The starting design is a 74-residue minibinder whose three helices lie against a largely helical face of its target, a bacterial cell wall hydrolase SleB domain-containing protein.

Target sequence: MMSFIEGVLWLTLNIYHEARSEPQIGKLAVAHVTLNRALEKNQSVEEVVTAPYQFSWTFTKNSYLPREPEAFKECFRTALKAMISPDFTNGATYYHRKDIHPAWADSLTYVAQWGDHKFYRR

Starting design: EDEEEILEALKKYVPKNPKFNPEVLEYIEELFELFSELDNSDDPEKNRELAKKIMKVFRELLSFARKAKKKLDQ

The binder's first helix meets target Phe4, Arg77 and Leu80. Its second crosses target Lys73 and Phe76, and its third covers a hydrophobic patch that includes target Leu9, Leu65 and Phe72. Nothing here is measured in a lab: every structure and outcome is a computed prediction. Each variant carries binder mutations made on the current lead, the best design so far, and is compared with it.

Problem. On the binder, Tyr13 rests on target Phe4, Phe35 on target Lys73 and Phe76, and Ala65 on target Glu6. If the budget covers only improvements, does a variant with Tyr13 to Arg, Phe35 to Ala and Ala65 to Val qualify?

Solution. It doesn't; predicted binding falls sharply, and no reliable complex emerges. Losing two aromatic contacts is a plausible cause, though the three mutations cannot be separated.

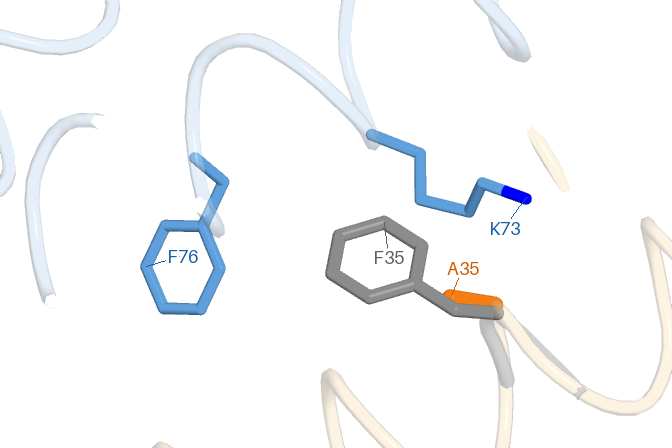
Phe35 to Ala, overlaid on the earlier pose, with the old side chain gray, the new one orange, and target Lys73 and Phe76 blue. The close-ups each come from a single predicted structure, whose polar contacts are dashed; the text goes by what most predictions agree on, which may be fewer bonds.

Problem. Binder Leu38 touches target Pro69 and Glu70, one helical turn from where Phe35 meets target Lys73 and Phe76. Which way does affinity move with Phe35 to Ala and Leu38 to Met?

Solution. Far downward, in the prediction, with the binder's placement left uncertain. Flexible methionine probably cannot make up for the missing ring nearby.

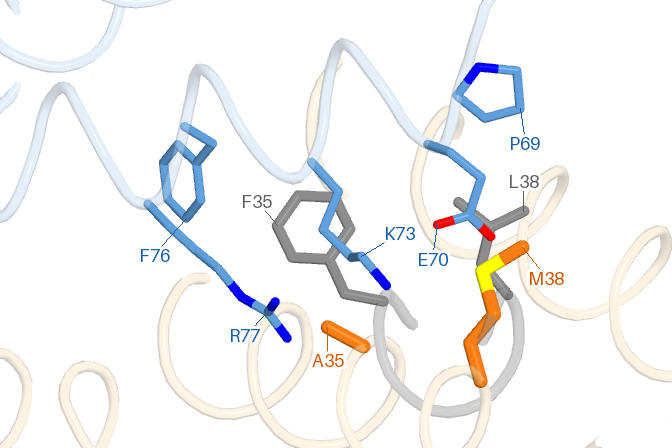
Leu38 to Met and Phe35 to Ala beside target Pro69, Glu70, Lys73 and Phe76.

Problem. In the binder's third helix, Ala51 contacts target Leu65 and Pro69, and Ile54 contacts target Phe72. How do Ala51 to Gly and Ile54 to Met alter recognition of the target?

Solution. Predicted recognition improves, and this variant becomes the current lead. Gly51 only grazes target Pro69, while Met54 lies against both that proline and target Phe72. The longer, unbranched methionine may use room that glycine frees, although neither mutation is tested alone.

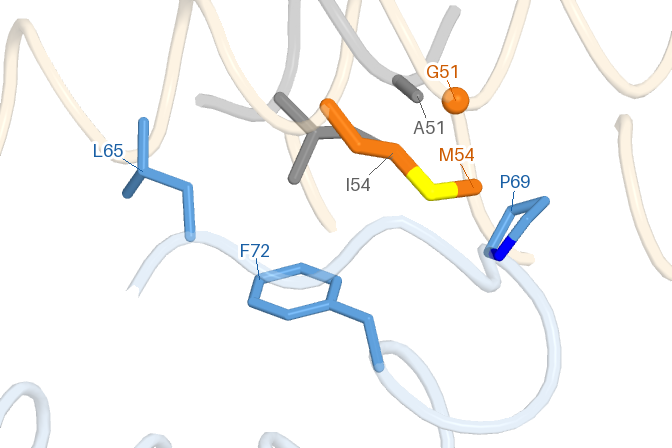
Ile54 to Met and Ala51 to Gly with target Leu65, Pro69 and Phe72.

Problem. Binder Lys19, in a loop, now has no steady partner, Leu31 touches target Phe76, and Leu61 touches target Ile5 and Leu9. Should the combination of Lys19 to Met, Leu31 to Arg and Leu61 to Ile be avoided?

Solution. Yes, predicted binding drops steeply, leaving no trustworthy pose. One suspect is Arg31, which brings a charge to a hydrophobic contact, but the other mutations may contribute.

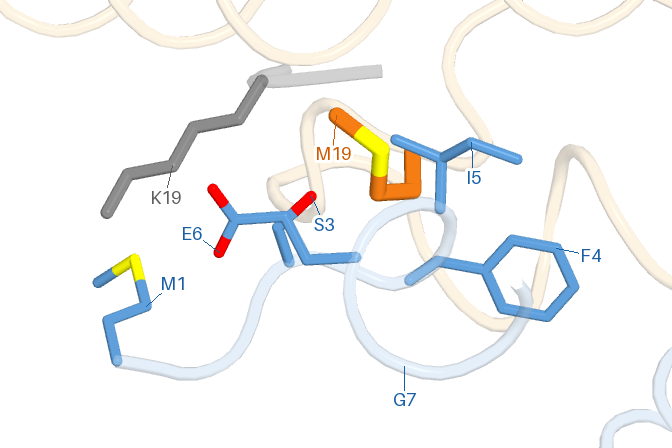
Lys19 to Met, overlaid on the earlier pose, near target Met1, Phe4 and Ile5.

Problem. Binder Leu10 sits on target Phe4, Phe35 spans target Phe72, Lys73, Phe76 and Arg77, and Arg66 brushes target Glu6 and Trp10. Do Leu10 to His, Phe35 to Arg and Arg66 to Ala compromise binding?

Solution. Yes, modelled binding suffers severely, and the binder cannot be placed with confidence. Among the possible causes, Arg35 would put a positive charge beside target Lys73 and Arg77.

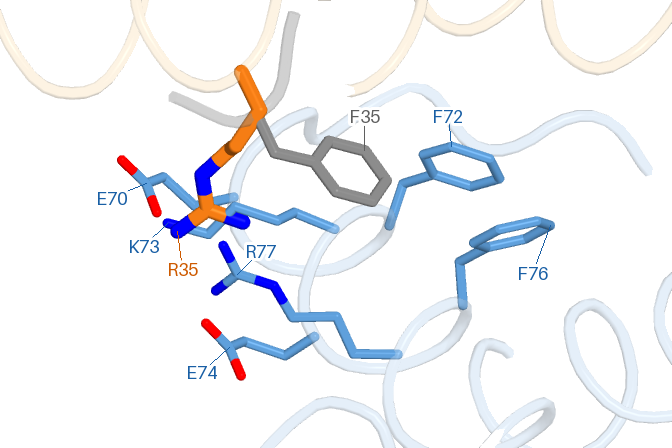
Phe35 to Arg, overlaid on the earlier pose, among target Phe72, Lys73, Phe76 and Arg77.

Problem. Ile28, in the binder's second helix, makes only light contact with target Ile5, Phe76 and Leu80. Does Ile28 to Arg earn a place on a budget reserved for better binders?

Solution. It doesn't; predicted binding is far weaker, with no dependable pose. All three target neighbours are hydrophobic, so arginine probably finds neither room nor a partner for its charge. Even a lightly touching position can be unsafe to change.

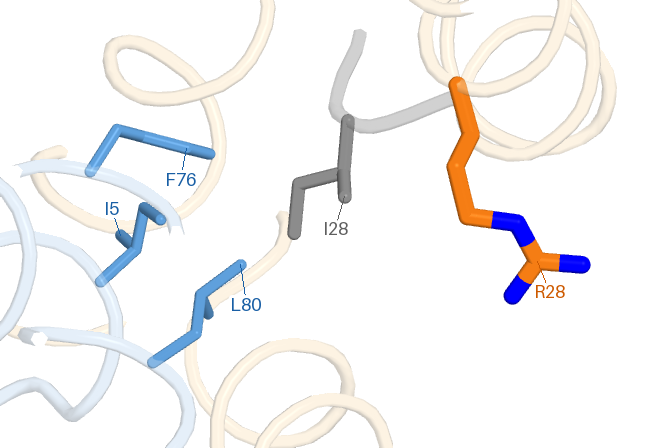
Ile28 to Arg, overlaid on the earlier pose, facing target Ile5, Phe76 and Leu80.

Problem. Binder Leu10 covers target Phe4, and Phe35 covers the patch around target Phe76. Where does affinity go with Leu10 to Val and Phe35 to Ala?

Solution. Predicted affinity goes down. Val10 just reaches target Phe4 and Leu80, and Ala35 keeps only target Lys73. The lost packing against the target's aromatic rings is the likely cost.

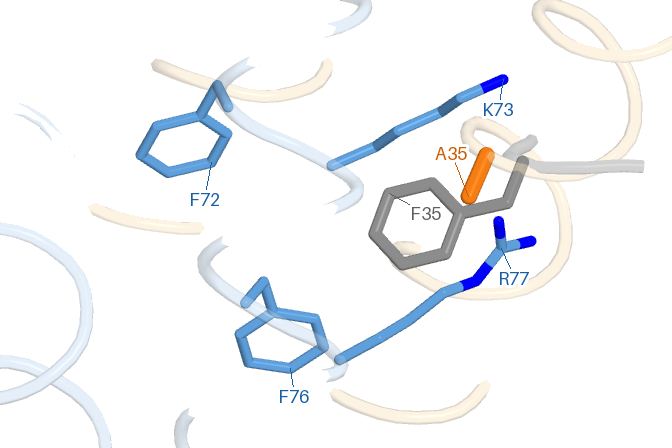
Phe35 to Ala with target Phe72, Lys73, Phe76 and Arg77.

Problem. Binder Val24 touches target Ile5, while Asp39 forms salt bridges with target Lys73 and Arg77 but lies near the like-charged target Glu70. What do Val24 to Glu and Asp39 to Trp do to recognition?

Solution. Computed recognition worsens greatly, and no convincing complex forms. Adding a charge at a hydrophobic contact and removing the salt bridges could each be responsible.

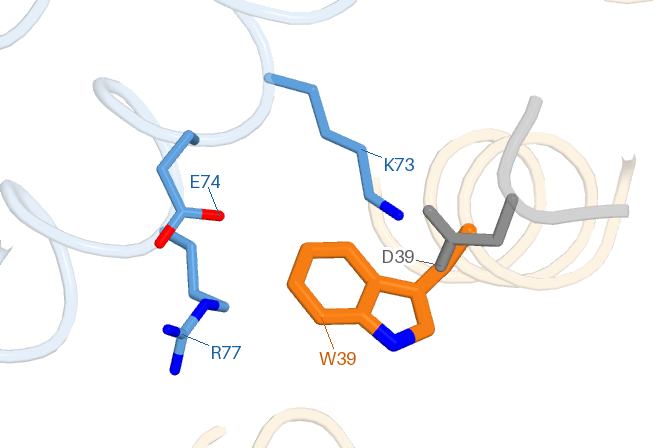
Asp39 to Trp near target Lys73, Glu74 and Arg77.

Problem. Binder Leu10 meets target Phe4, Met55 meets target Pro66 and Phe72, and Leu62 meets target Leu9. Is a variant with Leu10 to Val, Met55 to Gly and Leu62 to Met one to avoid?

Solution. Not necessarily; it is predicted to be about neutral, so the current lead stays. Val10 merely skims target Leu80 and Gly55 skims target Pro66, while Met62 holds target Leu9 and adds target Trp10. Gains and losses may cancel, though the contacts cannot establish that.

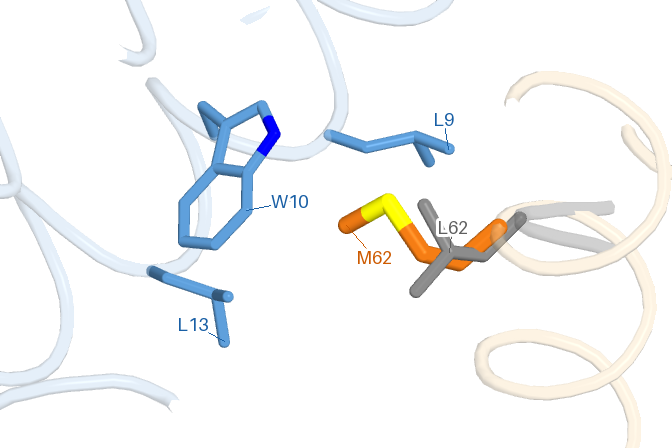
Leu62 to Met against target Leu9, Trp10 and Leu13.

Problem. Leu31, in the binder's second helix, leans on target Phe76. Does Leu31 to Ala compromise binding relative to the current lead?

Solution. Yes, predicted binding is much poorer, and the pose becomes unreliable. Alanine adds no charge, so the loss of hydrophobic bulk seems enough to do harm, perhaps by loosening the binder's own core as well as the interface.

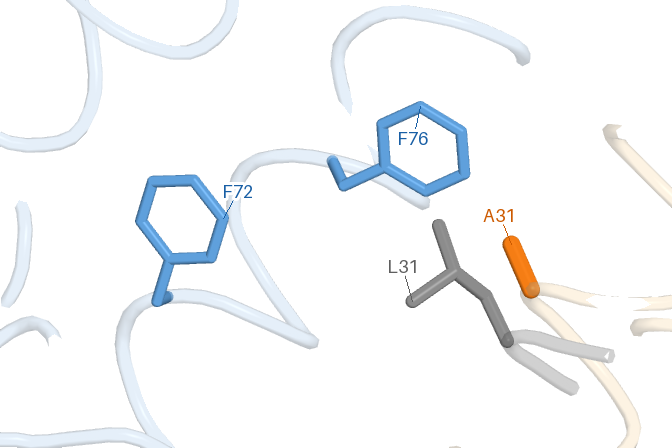
Leu31 to Ala beside target Phe72 and Phe76.

Problem. Binder Ala9 grazes target Ile84, Met55 lies on target Pro66 and Phe72, and Leu62 lies on target Leu9. With funds only for gains, do Ala9 to Thr, Met55 to Ile and Leu62 to Val qualify together?

Solution. They don't; predicted binding is essentially flat. Thr9 settles against target Ile84, Ile55 contacts target Leu65, Pro66 and Phe72, and Val62 retains target Leu9. The two third-helix positions appear to accept other hydrophobic side chains.

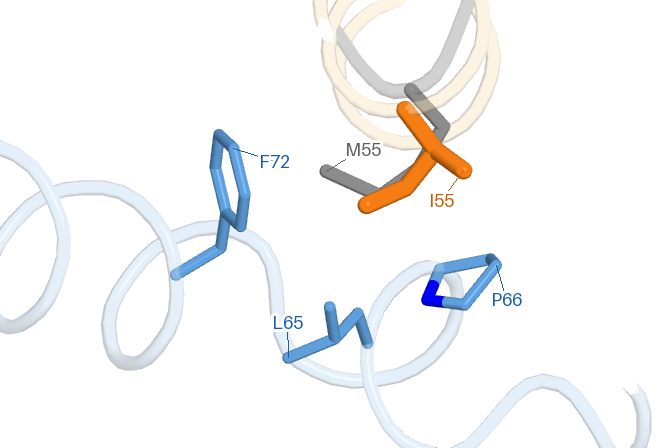
Met55 to Ile with target Leu65, Pro66 and Phe72.

Problem. Binder Glu3 forms a salt bridge with target Arg77, at the edge of the patch that binder Phe35 covers. In which direction do Glu3 to Lys and Phe35 to Ser move affinity?

Solution. Steeply downward, by prediction, with no credible pose to inspect. Lys3 would turn an attraction into a repulsion, and small, polar Ser35 is probably a poor substitute for a ring.

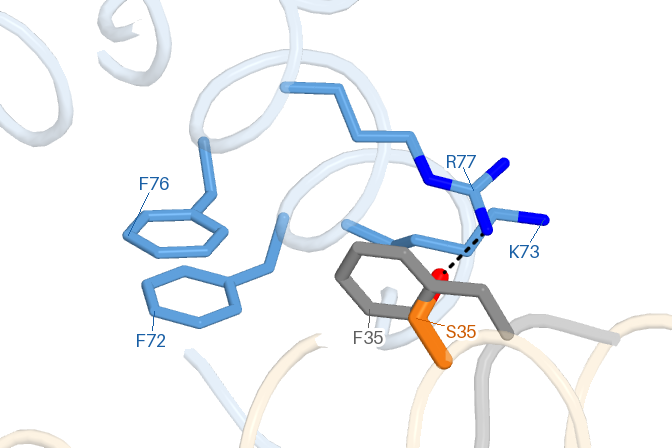
Phe35 to Ser facing target Phe72, Lys73, Phe76 and Arg77.

Problem. Along the binder's first helix, Glu3 pairs with target Arg77, Ala9 brushes target Ile84, and Leu10 rests on target Phe4. How does recognition change with Glu3 to Asp, Ala9 to Asn and Leu10 to Ala?

Solution. Modelled recognition improves, and all three mutations join the current lead. Asp3 keeps the salt bridge and also nestles against target Arg77, Asn9 meets target Ile84, and Ala10 lightly touches target Phe4 and Leu80. Binder Tyr13 also gains target Ile84. The helix may seat itself better, but no single mutation can take the credit.

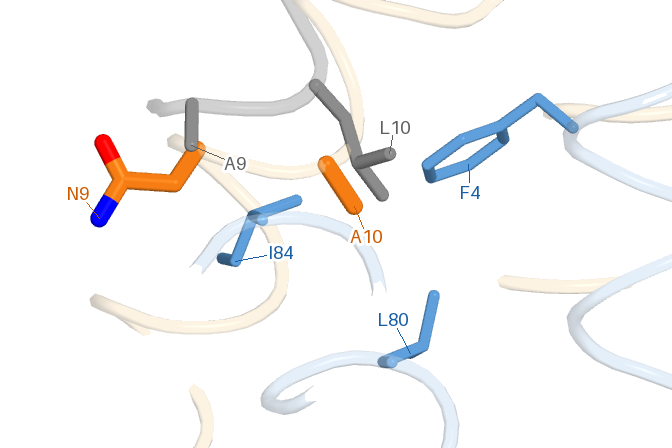
Leu10 to Ala and Ala9 to Asn near target Phe4, Leu80 and Ile84.

Problem. In the current lead, Phe35 contacts target Phe72, Lys73 and Phe76. Should Phe35 to Ala, on its own, be avoided?

Solution. Yes, expected binding drops heavily. Ala35 scarcely reaches target Lys73 and Arg77 and loses both target phenylalanines. This variant isolates the mutation, and suggests that a methyl group cannot replace the broad nonpolar face of the ring.

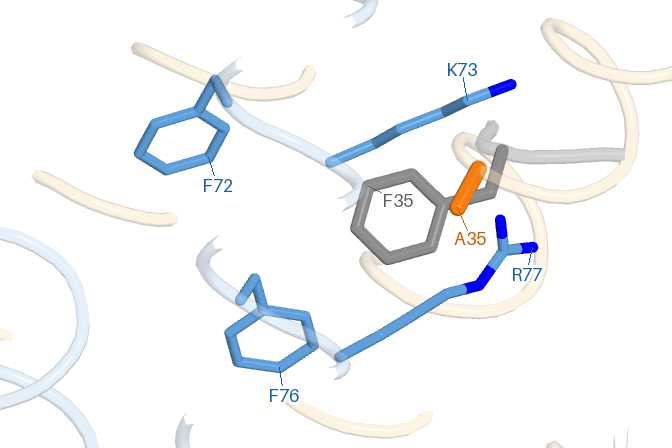
Phe35 to Ala amid target Phe72, Lys73, Phe76 and Arg77.

Problem. Binder Met55 now lies across target Leu65, Pro66 and Phe72. Does Met55 to Gly compromise binding?

Solution. Yes, the predicted loss is large. Gly55 makes only faint contact with target Tyr64, Leu65 and Pro66, and glycine may also weaken the helix. Yet the same mutation, alongside Val10 and Met62 in an earlier lead, gives a neutral variant. Its cost seems to depend on context, in a way the contacts do not explain.

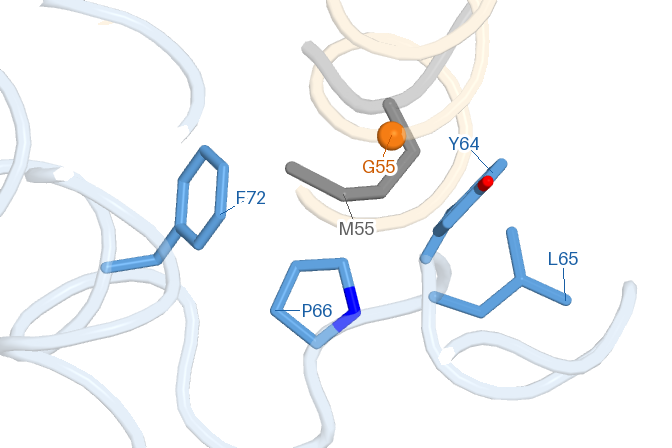
Met55 to Gly beside target Tyr64, Leu65, Pro66 and Phe72.

Problem. Binder Ala10 skims target Phe4 and Leu80, while Tyr13 bridges target Phe4 and Ile84. If only stronger binders are worth the expense, does Ala10 to Ser with Tyr13 to Gln qualify?

Solution. It doesn't; computed binding is far weaker. Ser10 only brushes target Leu80, and Gln13 keeps target Phe4 but loses target Ile84. Both mutations make this face more polar, which probably suits its hydrophobic partners poorly.

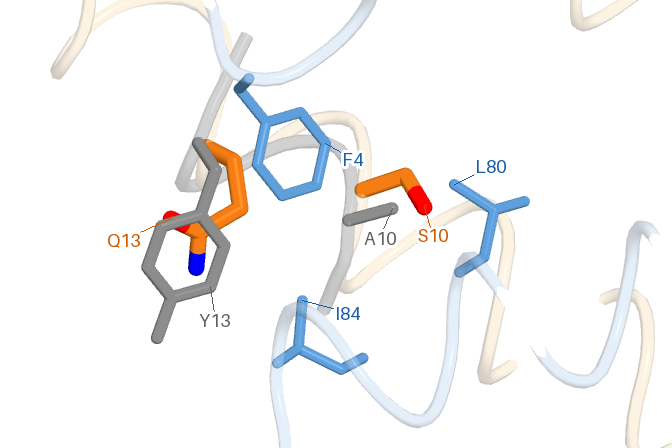
Tyr13 to Gln and Ala10 to Ser with target Phe4, Leu80 and Ile84.

Problem. Near opposite ends of the binder's second helix, Val24 touches target Ile5 and Leu38 touches target Pro69 and Glu70. Which way does affinity shift with Val24 to Tyr and Leu38 to Tyr?

Solution. The predicted shift is downward. Both tyrosines keep the old partners, and Tyr38 adds target Lys73, but binder Tyr13 loses target Ile84 and Met54 loses target Pro69. The bulkier rings may nudge the other helices out of position.

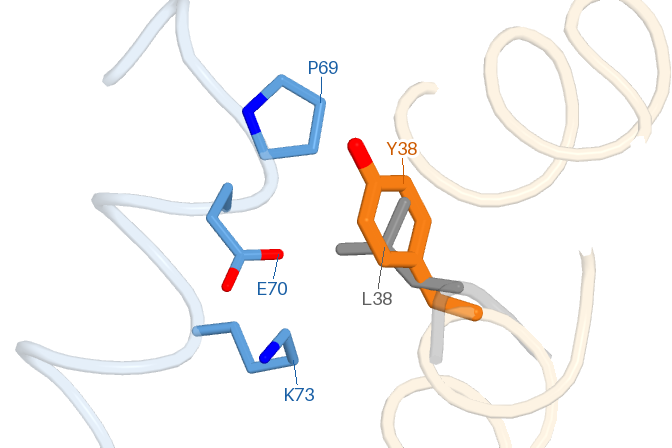
Leu38 to Tyr against target Pro69, Glu70 and Lys73.

Problem. Ile6, in the binder's first helix, contacts target Leu80. How does Ile6 to Leu alter the way the binder recognises the target?

Solution. Recognition is predicted to improve, and Leu6 enters the current lead. It keeps target Leu80 and adds target Arg77 and Lys81. Leucine is the same size as isoleucine but branches farther from the backbone, which probably helps it reach the nonpolar stems of those charged residues.

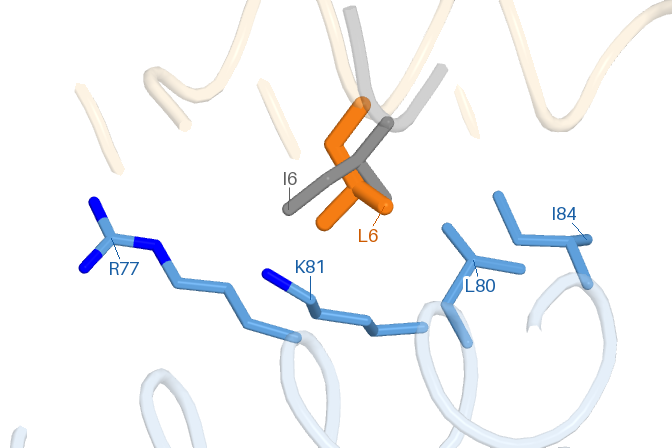
Ile6 to Leu among target Arg77, Leu80, Lys81 and Ile84.

Problem. Binder Asn17 sits in a loop with no lasting target contact, while Phe35 meets target Phe72, Lys73 and Phe76. Should Asn17 to Tyr with Phe35 to Ala be avoided?

Solution. Yes, modelled binding falls a long way. Tyr17 gains target Phe4, but Ala35 only grazes target Lys73 and Arg77. A new contact at the rim apparently cannot repay the loss of a central one.

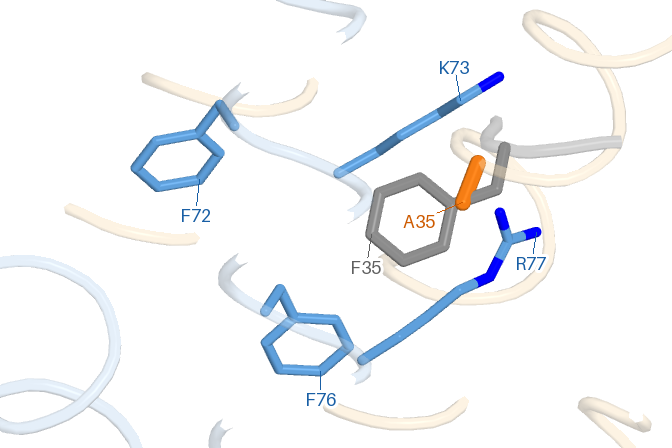
Phe35 to Ala next to target Phe72, Lys73, Phe76 and Arg77.

The best design overall carries Glu3 to Asp, Ile6 to Leu, Ala9 to Asn, Leu10 to Ala, Ala51 to Gly and Ile54 to Met. Its interface is confidently modelled, and its predicted binding is far better than that of the starting design.

Final design: EDDEELLENAKKYVPKNPKFNPEVLEYIEELFELFSELDNSDDPEKNRELGKKMMKVFRELLSFARKAKKKLDQ

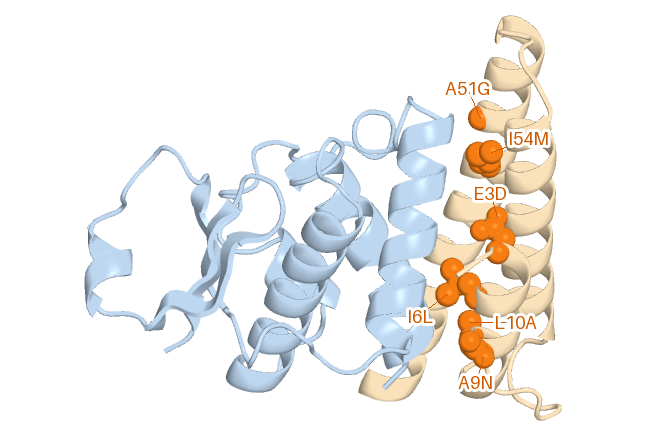
The whole final complex, with the target pale blue, the binder pale orange, and side chains that differ from the start as orange spheres.

The predictions favor a binder that covers target Phe72 and Phe76 with substantial hydrophobic side chains. Single mutations make the clearest case for an aromatic ring at binder position 35, leucine at 31 and a nonpolar chain at 55, where isoleucine also appears acceptable. Binder Met54, favored together with Gly51, extends this cover to target Pro69. Binder Phe58 also makes broad contact around target Leu9 and Phe72, though no variant tests it.

On the binder's first helix, the predictions favor leucine at 6 against target Arg77, Leu80 and Lys81, the trio of Asp3, Asn9 and Ala10, and probably an aromatic residue at 13 between target Phe4 and Ile84. Acidic side chains at binder positions 3 and 39 complement target Arg77 and Lys73, although their contributions are never isolated.

The predictions argue against shrinking binder positions 31 and 35, placing glycine alone at 55, or putting arginine at 28. Less directly, they disfavor other charges on the hydrophobic face, paired polar replacements at 10 and 13, and paired tyrosines at 24 and 38. What they reward on this target is an intact hydrophobic centre with modest changes of shape around it.